# Mutating a minibinder against the F17 fimbrial protein

The starting design was a 70-residue minibinder whose three helices lay across strands and loops of its target, the F17 fimbrial protein of Escherichia coli.

Target sequence: YDGKITFNGKVVDQTCSVTTESKNLTVKLPTVSANSLASSGKVVGLTPFTILLEGCNTPAVTGAQNVNAYFEPNANTDYTTGNLTNTASSGASNVQIQLLNADGVKAIKLGQAAAAQSVDTVAINDANVTLRYNAQYYATGVATAGDVTSTVNYTIAYQ

Starting binder: MIKPSKFGVSEEEYDEKFKKFLKMRYGEDGEYDIEEAKKEFLKFYELMFSNYLVVKKGMTSKQVEEKLKQ

This is the structural model for those sequences.
Amino acid sequence: YDGKITFNGKVVDQTCSVTTESKNLTVKLPTVSANSLASSGKVVGLTPFTILLEGCNTPAVTGAQNVNAYFEPNANTDYTTGNLTNTASSGASNVQIQLLNADGVKAIKLGQAAAAQSVDTVAINDANVTLRYNAQYYATGVATAGDVTSTVNYTIAYQ
Amino acid sequence: MIKPSKFGVSEEEYDEKFKKFLKMRYGEDGEYDIEEAKKEFLKFYELMFSNYLVVKKGMTSKQVEEKLKQ
């Protein structure tokens, strides 16, 4: 043989469902001035959003479990910054969308494996669980005026 | 309207965080409607505080709702 493959996995009895509203979220960031995004690393437009889970099994059924969203890499992922690129037609240049945890400070690093994405976990203590995050604009240079649009898919990750 | 005591913070601390939030959301020189900004800050602060209660205090969704009604 020329190599070895090891398979590791886990079977869980958790049954959370993402609510219909959360399956197709639209998060509208505020209109901001390009002056607030005038150099690489500048940020503005902090905007909270939530993902609602329902039908979770509680600790009495499954034992203790934690949950978080895993934001999947896609064509809009800038693996250097960890942000979403702007896909708007003729949109703003040098502007990305950065995801953050609930504190509005700790960035979520897109394009990383789940353990390295820096997404906070939440204990499942109720059939209903709310995951709480933020989004904001992130400058990769001197931003120009224009629309900003991007998308990301997510999967619910259990621990 | 806004009652910082339900979050366990002074009015001065709440106002200081509001001023920081204005910069984070609208930028240093950004224009905004003050009443809209107050609503957006309350939304952000409740989100952050609720997450703290769940993550650090282990509260359920129902317990958080009851806490915020005070």
């Amino acid at each position: 043989y020329d190599g070895k493959i090891t398979f590791n996995g886990k079977v869980v009895d958790q049954t959370c469902s993402v609510t219909t509203e959360s399956k197709n979220l639209t998060v509208k960031l505020p209109t901001v001035s390009a002056n607030s995004l005038a150099s690489s690393g500048k940020v503005v437009g902090l905007t909270p959003f939530t993902i609602l889970l329902e039908g979770c099994n509680t600790p009495a059924v499954t034992g203790a479990q934690n949950v978080n969203a895993y934001f999947e890499p896609n064509a809009n992922t800038d693996y250097t910054t960890g942000n979403l690129t702007n896909t708007a037609s003729s949109g703003a240049s040098n502007v990305q969308i950065q995801l953050l945890n609930a504190d509005g400070v700790k960035a979520i690093k897109l394009g990383q494996a789940a353990a390295a994405q820096s997404v906070d976990t939440v204990a499942i203590n109720d059939a209903n669980v709310t995951l709480r995050y933020n989004a904001q604009y992130y400058a990769t240079g001197v931003a120009t005026a224009g629309d900003v649009t991007s998308t990301v898919n997510y999967t619910i990750a259990y621990q | 309207m806004i009652k910082p005591s339900k979050f366990g913070v002074s009015e001065e601390e709440y106002d200081e965080k509001f001023k920081k939030f204005l910069k984070m959301r609208y930028g240093e020189d950004g224009e905004y409607d003050i009443e809209e900004a107050k609503k957006e800050f309350l939304k952000f602060y409740e989100l952050m505080f609720s997450n703290y209660l769940v993550v650090k205090k282990g509260m359920t969704s129902k317990q958080v709702e009851e806490k915020l009604k005070q």

The binder's first helix made backbone hydrogen bonds to target Gly45 and Leu46. Its second rested on target Leu46, Pro48, Ala102 and Arg132, and the start of its third met target Asp126 and Asn128. Nothing was measured in the laboratory; every structure and outcome here was computed.

## Trial 1: Met24Arg, Tyr26Phe and Ser61Asp

Together, Met24Arg, Tyr26Phe and Ser61Asp seemed to help predicted binding slightly. Arg24 added hydrogen bonds to target Gly104 and Gln136, while Phe26 stayed peripheral. Asp61 traded bonds with target Asp126 and Asn128 for bonds with Thr130 and a salt bridge to Arg132. No single mutation could be credited, and all three entered the current lead.

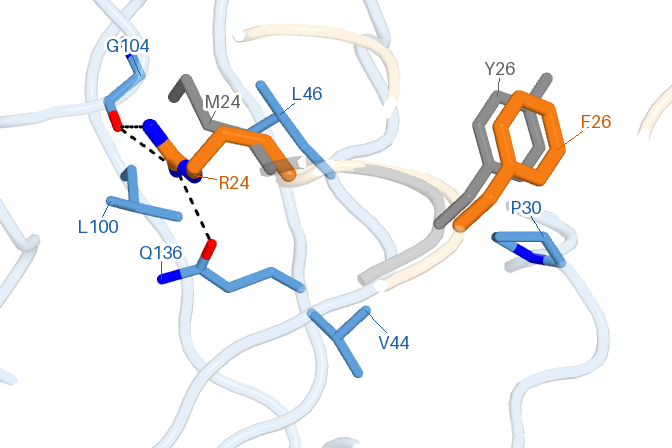
Met24Arg and Tyr26Phe near target Val44, Leu46, Gly104 and Gln136, with old side chains gray, new ones orange and target residues blue. Each close-up shows one of several predicted models, with close polar atoms joined by dashes; the description keeps to bonds found in a majority of the models.

## Trial 2: Asp61Glu

The computed outcome of Asp61Glu was a slight improvement, and it was kept. Glutamate retained the salt bridge to target Arg132 and the bond to Thr130's backbone, while packing replaced a second bond to that threonine. Its extra methylene may have offered a more comfortable reach.

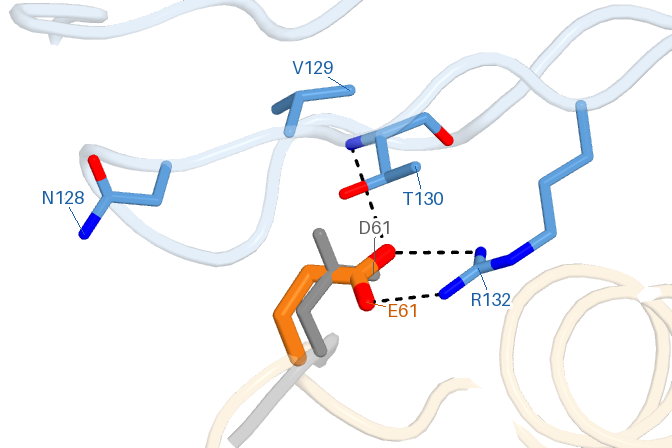
Asp61Glu beside target Thr130 and Arg132.

## Trial 3: Arg25Ser

With Arg25Ser applied, predicted binding was greatly reduced, so arginine stayed. Serine preserved bonds to the target backbone but lost the packing against target Pro30 and the hydrogen bond to Thr47. It was probably too short to reach either.

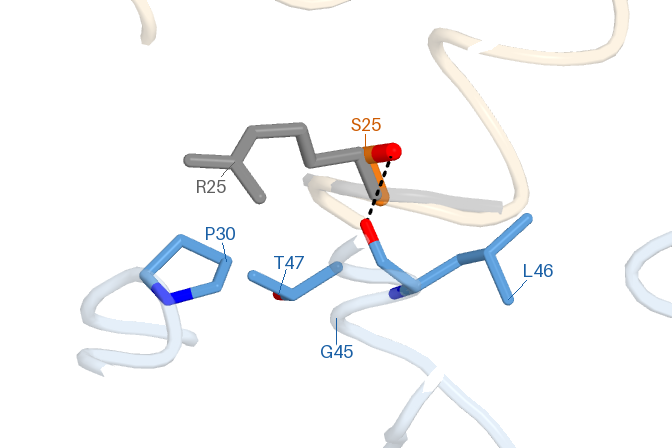
Arg25Ser near target Pro30, Leu46 and Thr47.

## Trial 4: Arg24Val, Met48Asn and Gly58Thr

When introduced together, Arg24Val, Met48Asn and Gly58Thr severely impaired modelled binding and were dropped. The original residues had touched target Leu46, Asp103 and Asn125, respectively. The mutant could not be placed reliably on the target, leaving no new contacts to interpret.

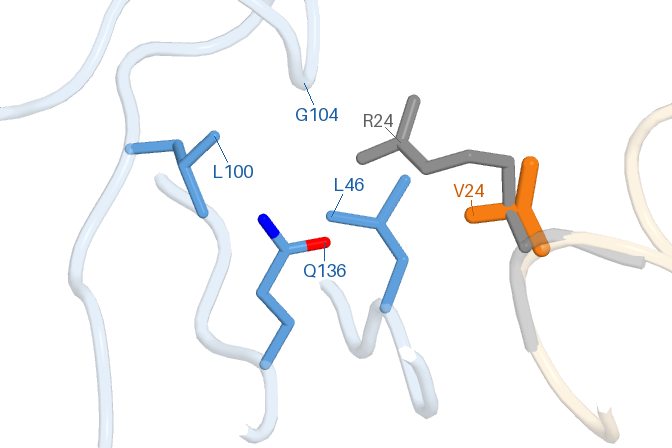
Arg24Val with target Leu46, Gly104 and Gln136.

## Trial 5: Ser50Gln

The Ser50Gln mutation seemed to do little to predicted binding. Like serine, glutamine lay against target Arg132, and it added a hydrogen bond there. Such a bond may merely replace one with water. The current lead kept serine.

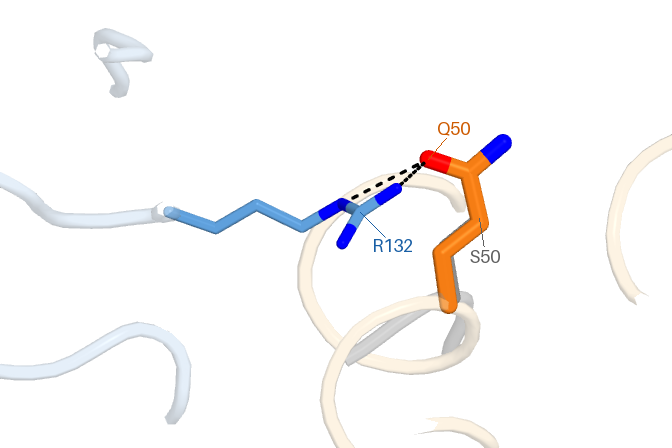
Ser50Gln beside target Arg132.

## Trial 6: Arg24Met, Leu47Glu and Glu61Ser

The modelled outcome of Arg24Met, Leu47Glu and Glu61Ser was a large loss, and none was kept. Met24 lacked the bonds to target Gly104 and Gln136. Glu47 gained a salt bridge to target Arg132 but left Pro48 and Ala102, while Ser61 gave up the existing bridge. Any of these could have contributed.

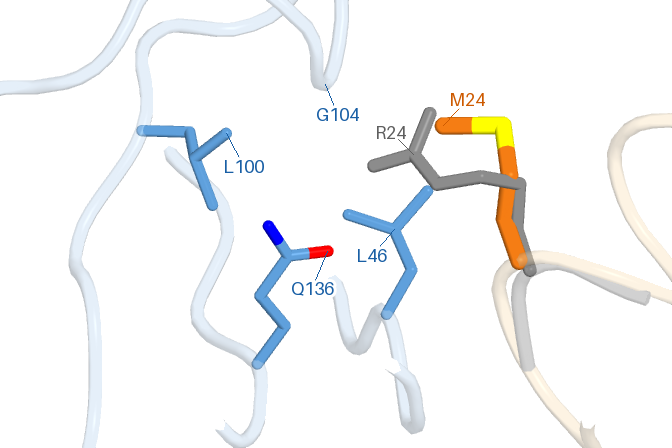
Arg24Met near target Leu46, Gly104 and Gln136.

## Trial 7: Gly27Trp

With Gly27Trp in place, expected binding fell sharply, so glycine remained. Tryptophan pressed against target Ser36 and Val44, which glycine had only grazed, but contacts with target Leu46, Asp103 and Asn125 were lost elsewhere. A bulky ring in this binder loop may have shifted the whole interface.

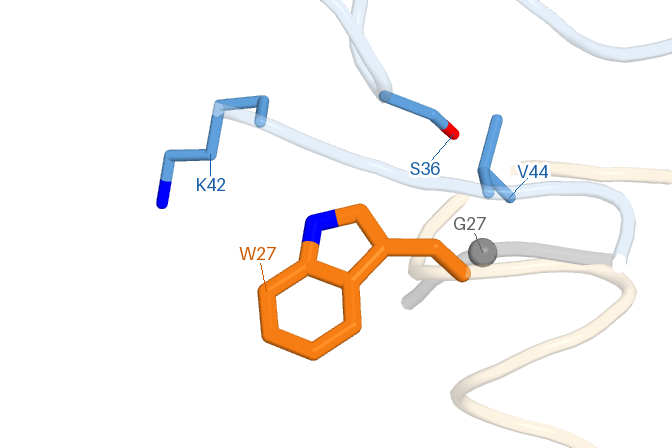
Gly27Trp near target Ser36, Lys42 and Val44.

## Trial 8: Phe44His, Met48His and Glu61Asn

Introduced as a group, Phe44His, Met48His and Glu61Asn badly impaired predicted binding and were discarded. They replaced hydrophobic side chains facing target Leu46 and Asp103 and removed the charge paired with Arg132. No trustworthy arrangement of the complex emerged, so the cause remained open.

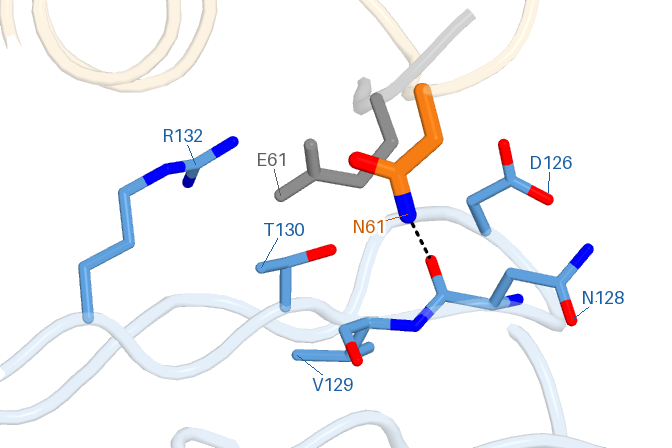
Glu61Asn with target Asn128, Thr130 and Arg132.

## Trial 9: Leu47His

The Leu47His mutation seemed to help predicted binding, and it joined the current lead. Histidine preserved leucine's packing against target Pro48, Ala102 and Arg132 and added a hydrogen bond to the backbone of Tyr133. Its ring apparently suited a site offering both nonpolar surface and a polar partner. Binder Asn51 also bonded to target Asp120, and binder Val54 met target Val122, although binder Glu61 lost its bond to target Thr130.

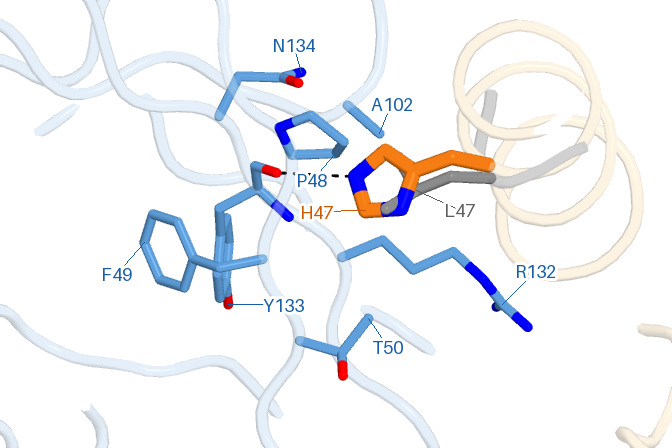
Leu47His among target Pro48, Ala102, Arg132 and Tyr133.

## Trial 10: Val55His

For Val55His, the computed outcome was a loss, and valine stayed. Valine had only brushed the target, whereas histidine bonded to the backbone of target Thr121. However, the recently gained contacts with target Asp120 and Val122 disappeared, perhaps displaced by the larger ring.

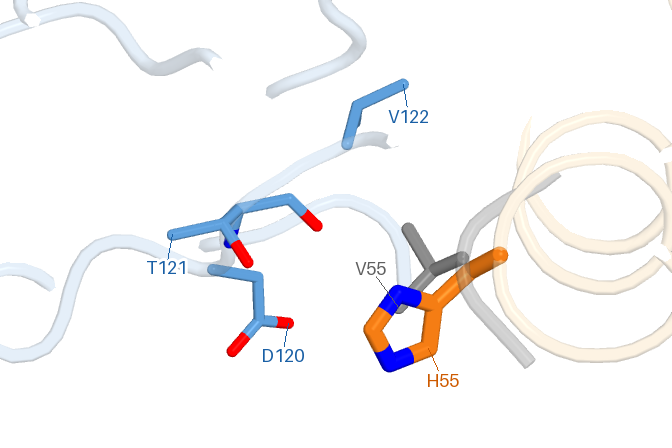
Val55His beside target Asp120, Thr121 and Val122.

## Trial 11: Ser50Ile

With Ser50Ile applied, predicted binding was roughly maintained. Isoleucine leaned on target Arg132 as serine had, and contacts gained and lost elsewhere appeared to balance. The current lead was unchanged.

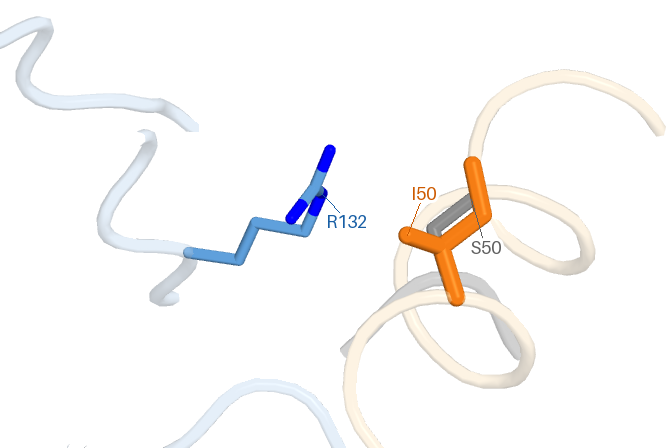
Ser50Ile beside target Arg132.

## Trial 12: Ser50Phe

When introduced into the current lead, Ser50Phe impaired modelled binding and was set aside. Phenylalanine still touched target Arg132, but binder Asn51 lost target Arg132 and Asp120, and binder Met48 lost target Asp103. Since glutamine and isoleucine had been tolerated, the aromatic ring may have crowded its neighbors.

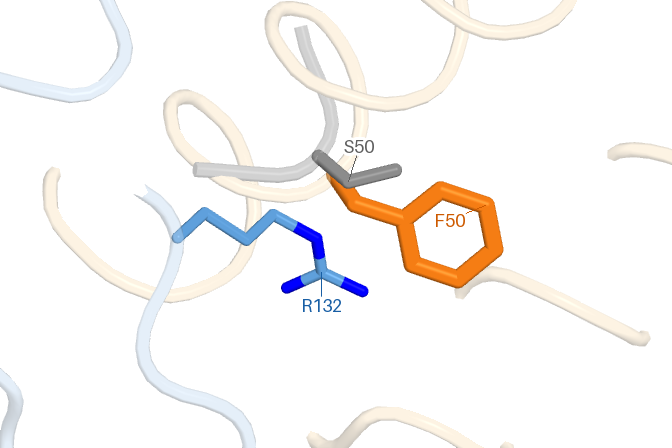
Ser50Phe beside target Arg132.

## Trial 13: Lys23Asn, Phe44Leu and Met48His

The combination of Lys23Asn, Phe44Leu and Met48His seemed to hurt predicted binding slightly and was not kept. Position 23 remained marginal, Leu44 held target Leu46 and added Pro48, and His48 bonded to target Ala102's backbone. Elsewhere, binder His47 lost target Ala102, and contacts with target Asp120 and Val122 vanished, possibly outweighing the gains.

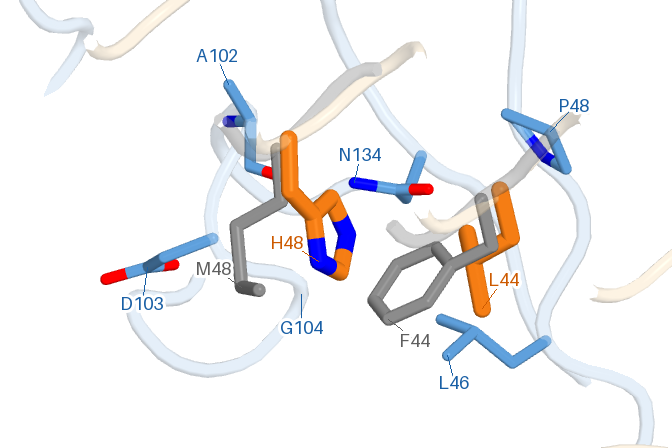
Phe44Leu and Met48His near target Leu46, Pro48, Ala102 and Asp103.

## Trial 14: Arg24His, Arg25Trp and Phe44Arg

The predicted outcome of Arg24His, Arg25Trp and Phe44Arg was a large loss, so the current lead stood. His24 moved to target Val43 and Val44, Trp25 lacked the bond to target Thr47, and Arg44 bonded to target Leu46 instead of packing against it. The backbone pairing with target Gly45 and Leu46 was gone, suggesting that the first helix had lost its anchor.

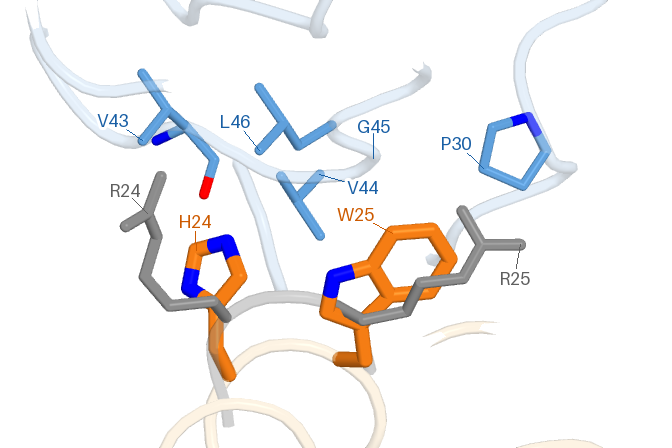
Arg24His and Arg25Trp near target Pro30, Val43 and Leu46, with the old binder overlaid on the new pose.

## Trial 15: Arg24Leu

With Arg24Leu applied, expected binding was reduced, and arginine was retained. Leucine kept the backbone pairing and the packing against target Leu46, but could not bond to Gly104 or Gln136. Binder Asn51 also lost target Asp120. This single mutation suggested that arginine's polar tip mattered beyond its bulk.

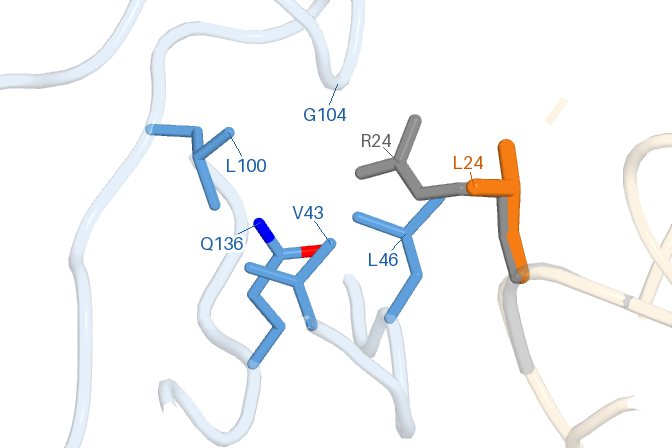
Arg24Leu near target Leu46, Gly104 and Gln136.

## What this target wanted

The best design came from trial 9 and carried Met24Arg, Tyr26Phe, Leu47His and Ser61Glu. It was predicted to bind far better than the start, with a confidently modelled interface.

Final binder: MIKPSKFGVSEEEYDEKFKKFLKRRFGEDGEYDIEEAKKEFLKFYEHMFSNYLVVKKGMTEKQVEEKLKQ

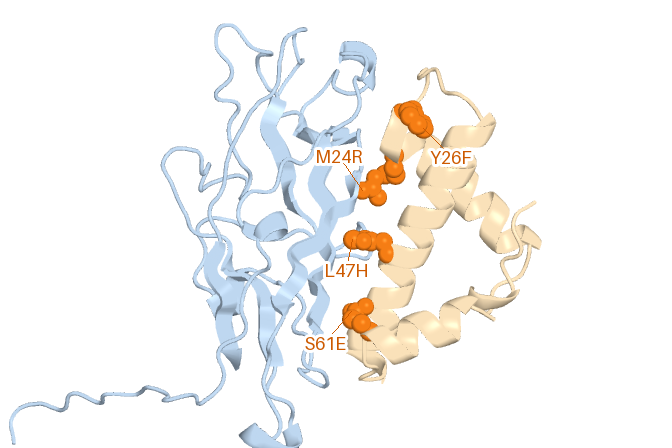
The final complex, with the target pale blue, the binder pale orange and side chains differing from the start as orange spheres.

On the binder's first helix, the predictions favored arginines at 24 and 25, paired through their backbones with target Gly45 and Leu46 and long enough to bond to Gly104, Gln136 and Thr47. Around target Arg132, they favored histidine at binder position 47, which both packed and hydrogen-bonded, and an acidic residue at 61, with glutamate slightly ahead of aspartate. Binder Phe44 and Met48 supplied hydrophobic packing, though neither was varied alone.

The predictions argued against serine at 25, leucine at 24, and bulky rings at 27, 50 or 55, where local contacts came with losses elsewhere along the interface.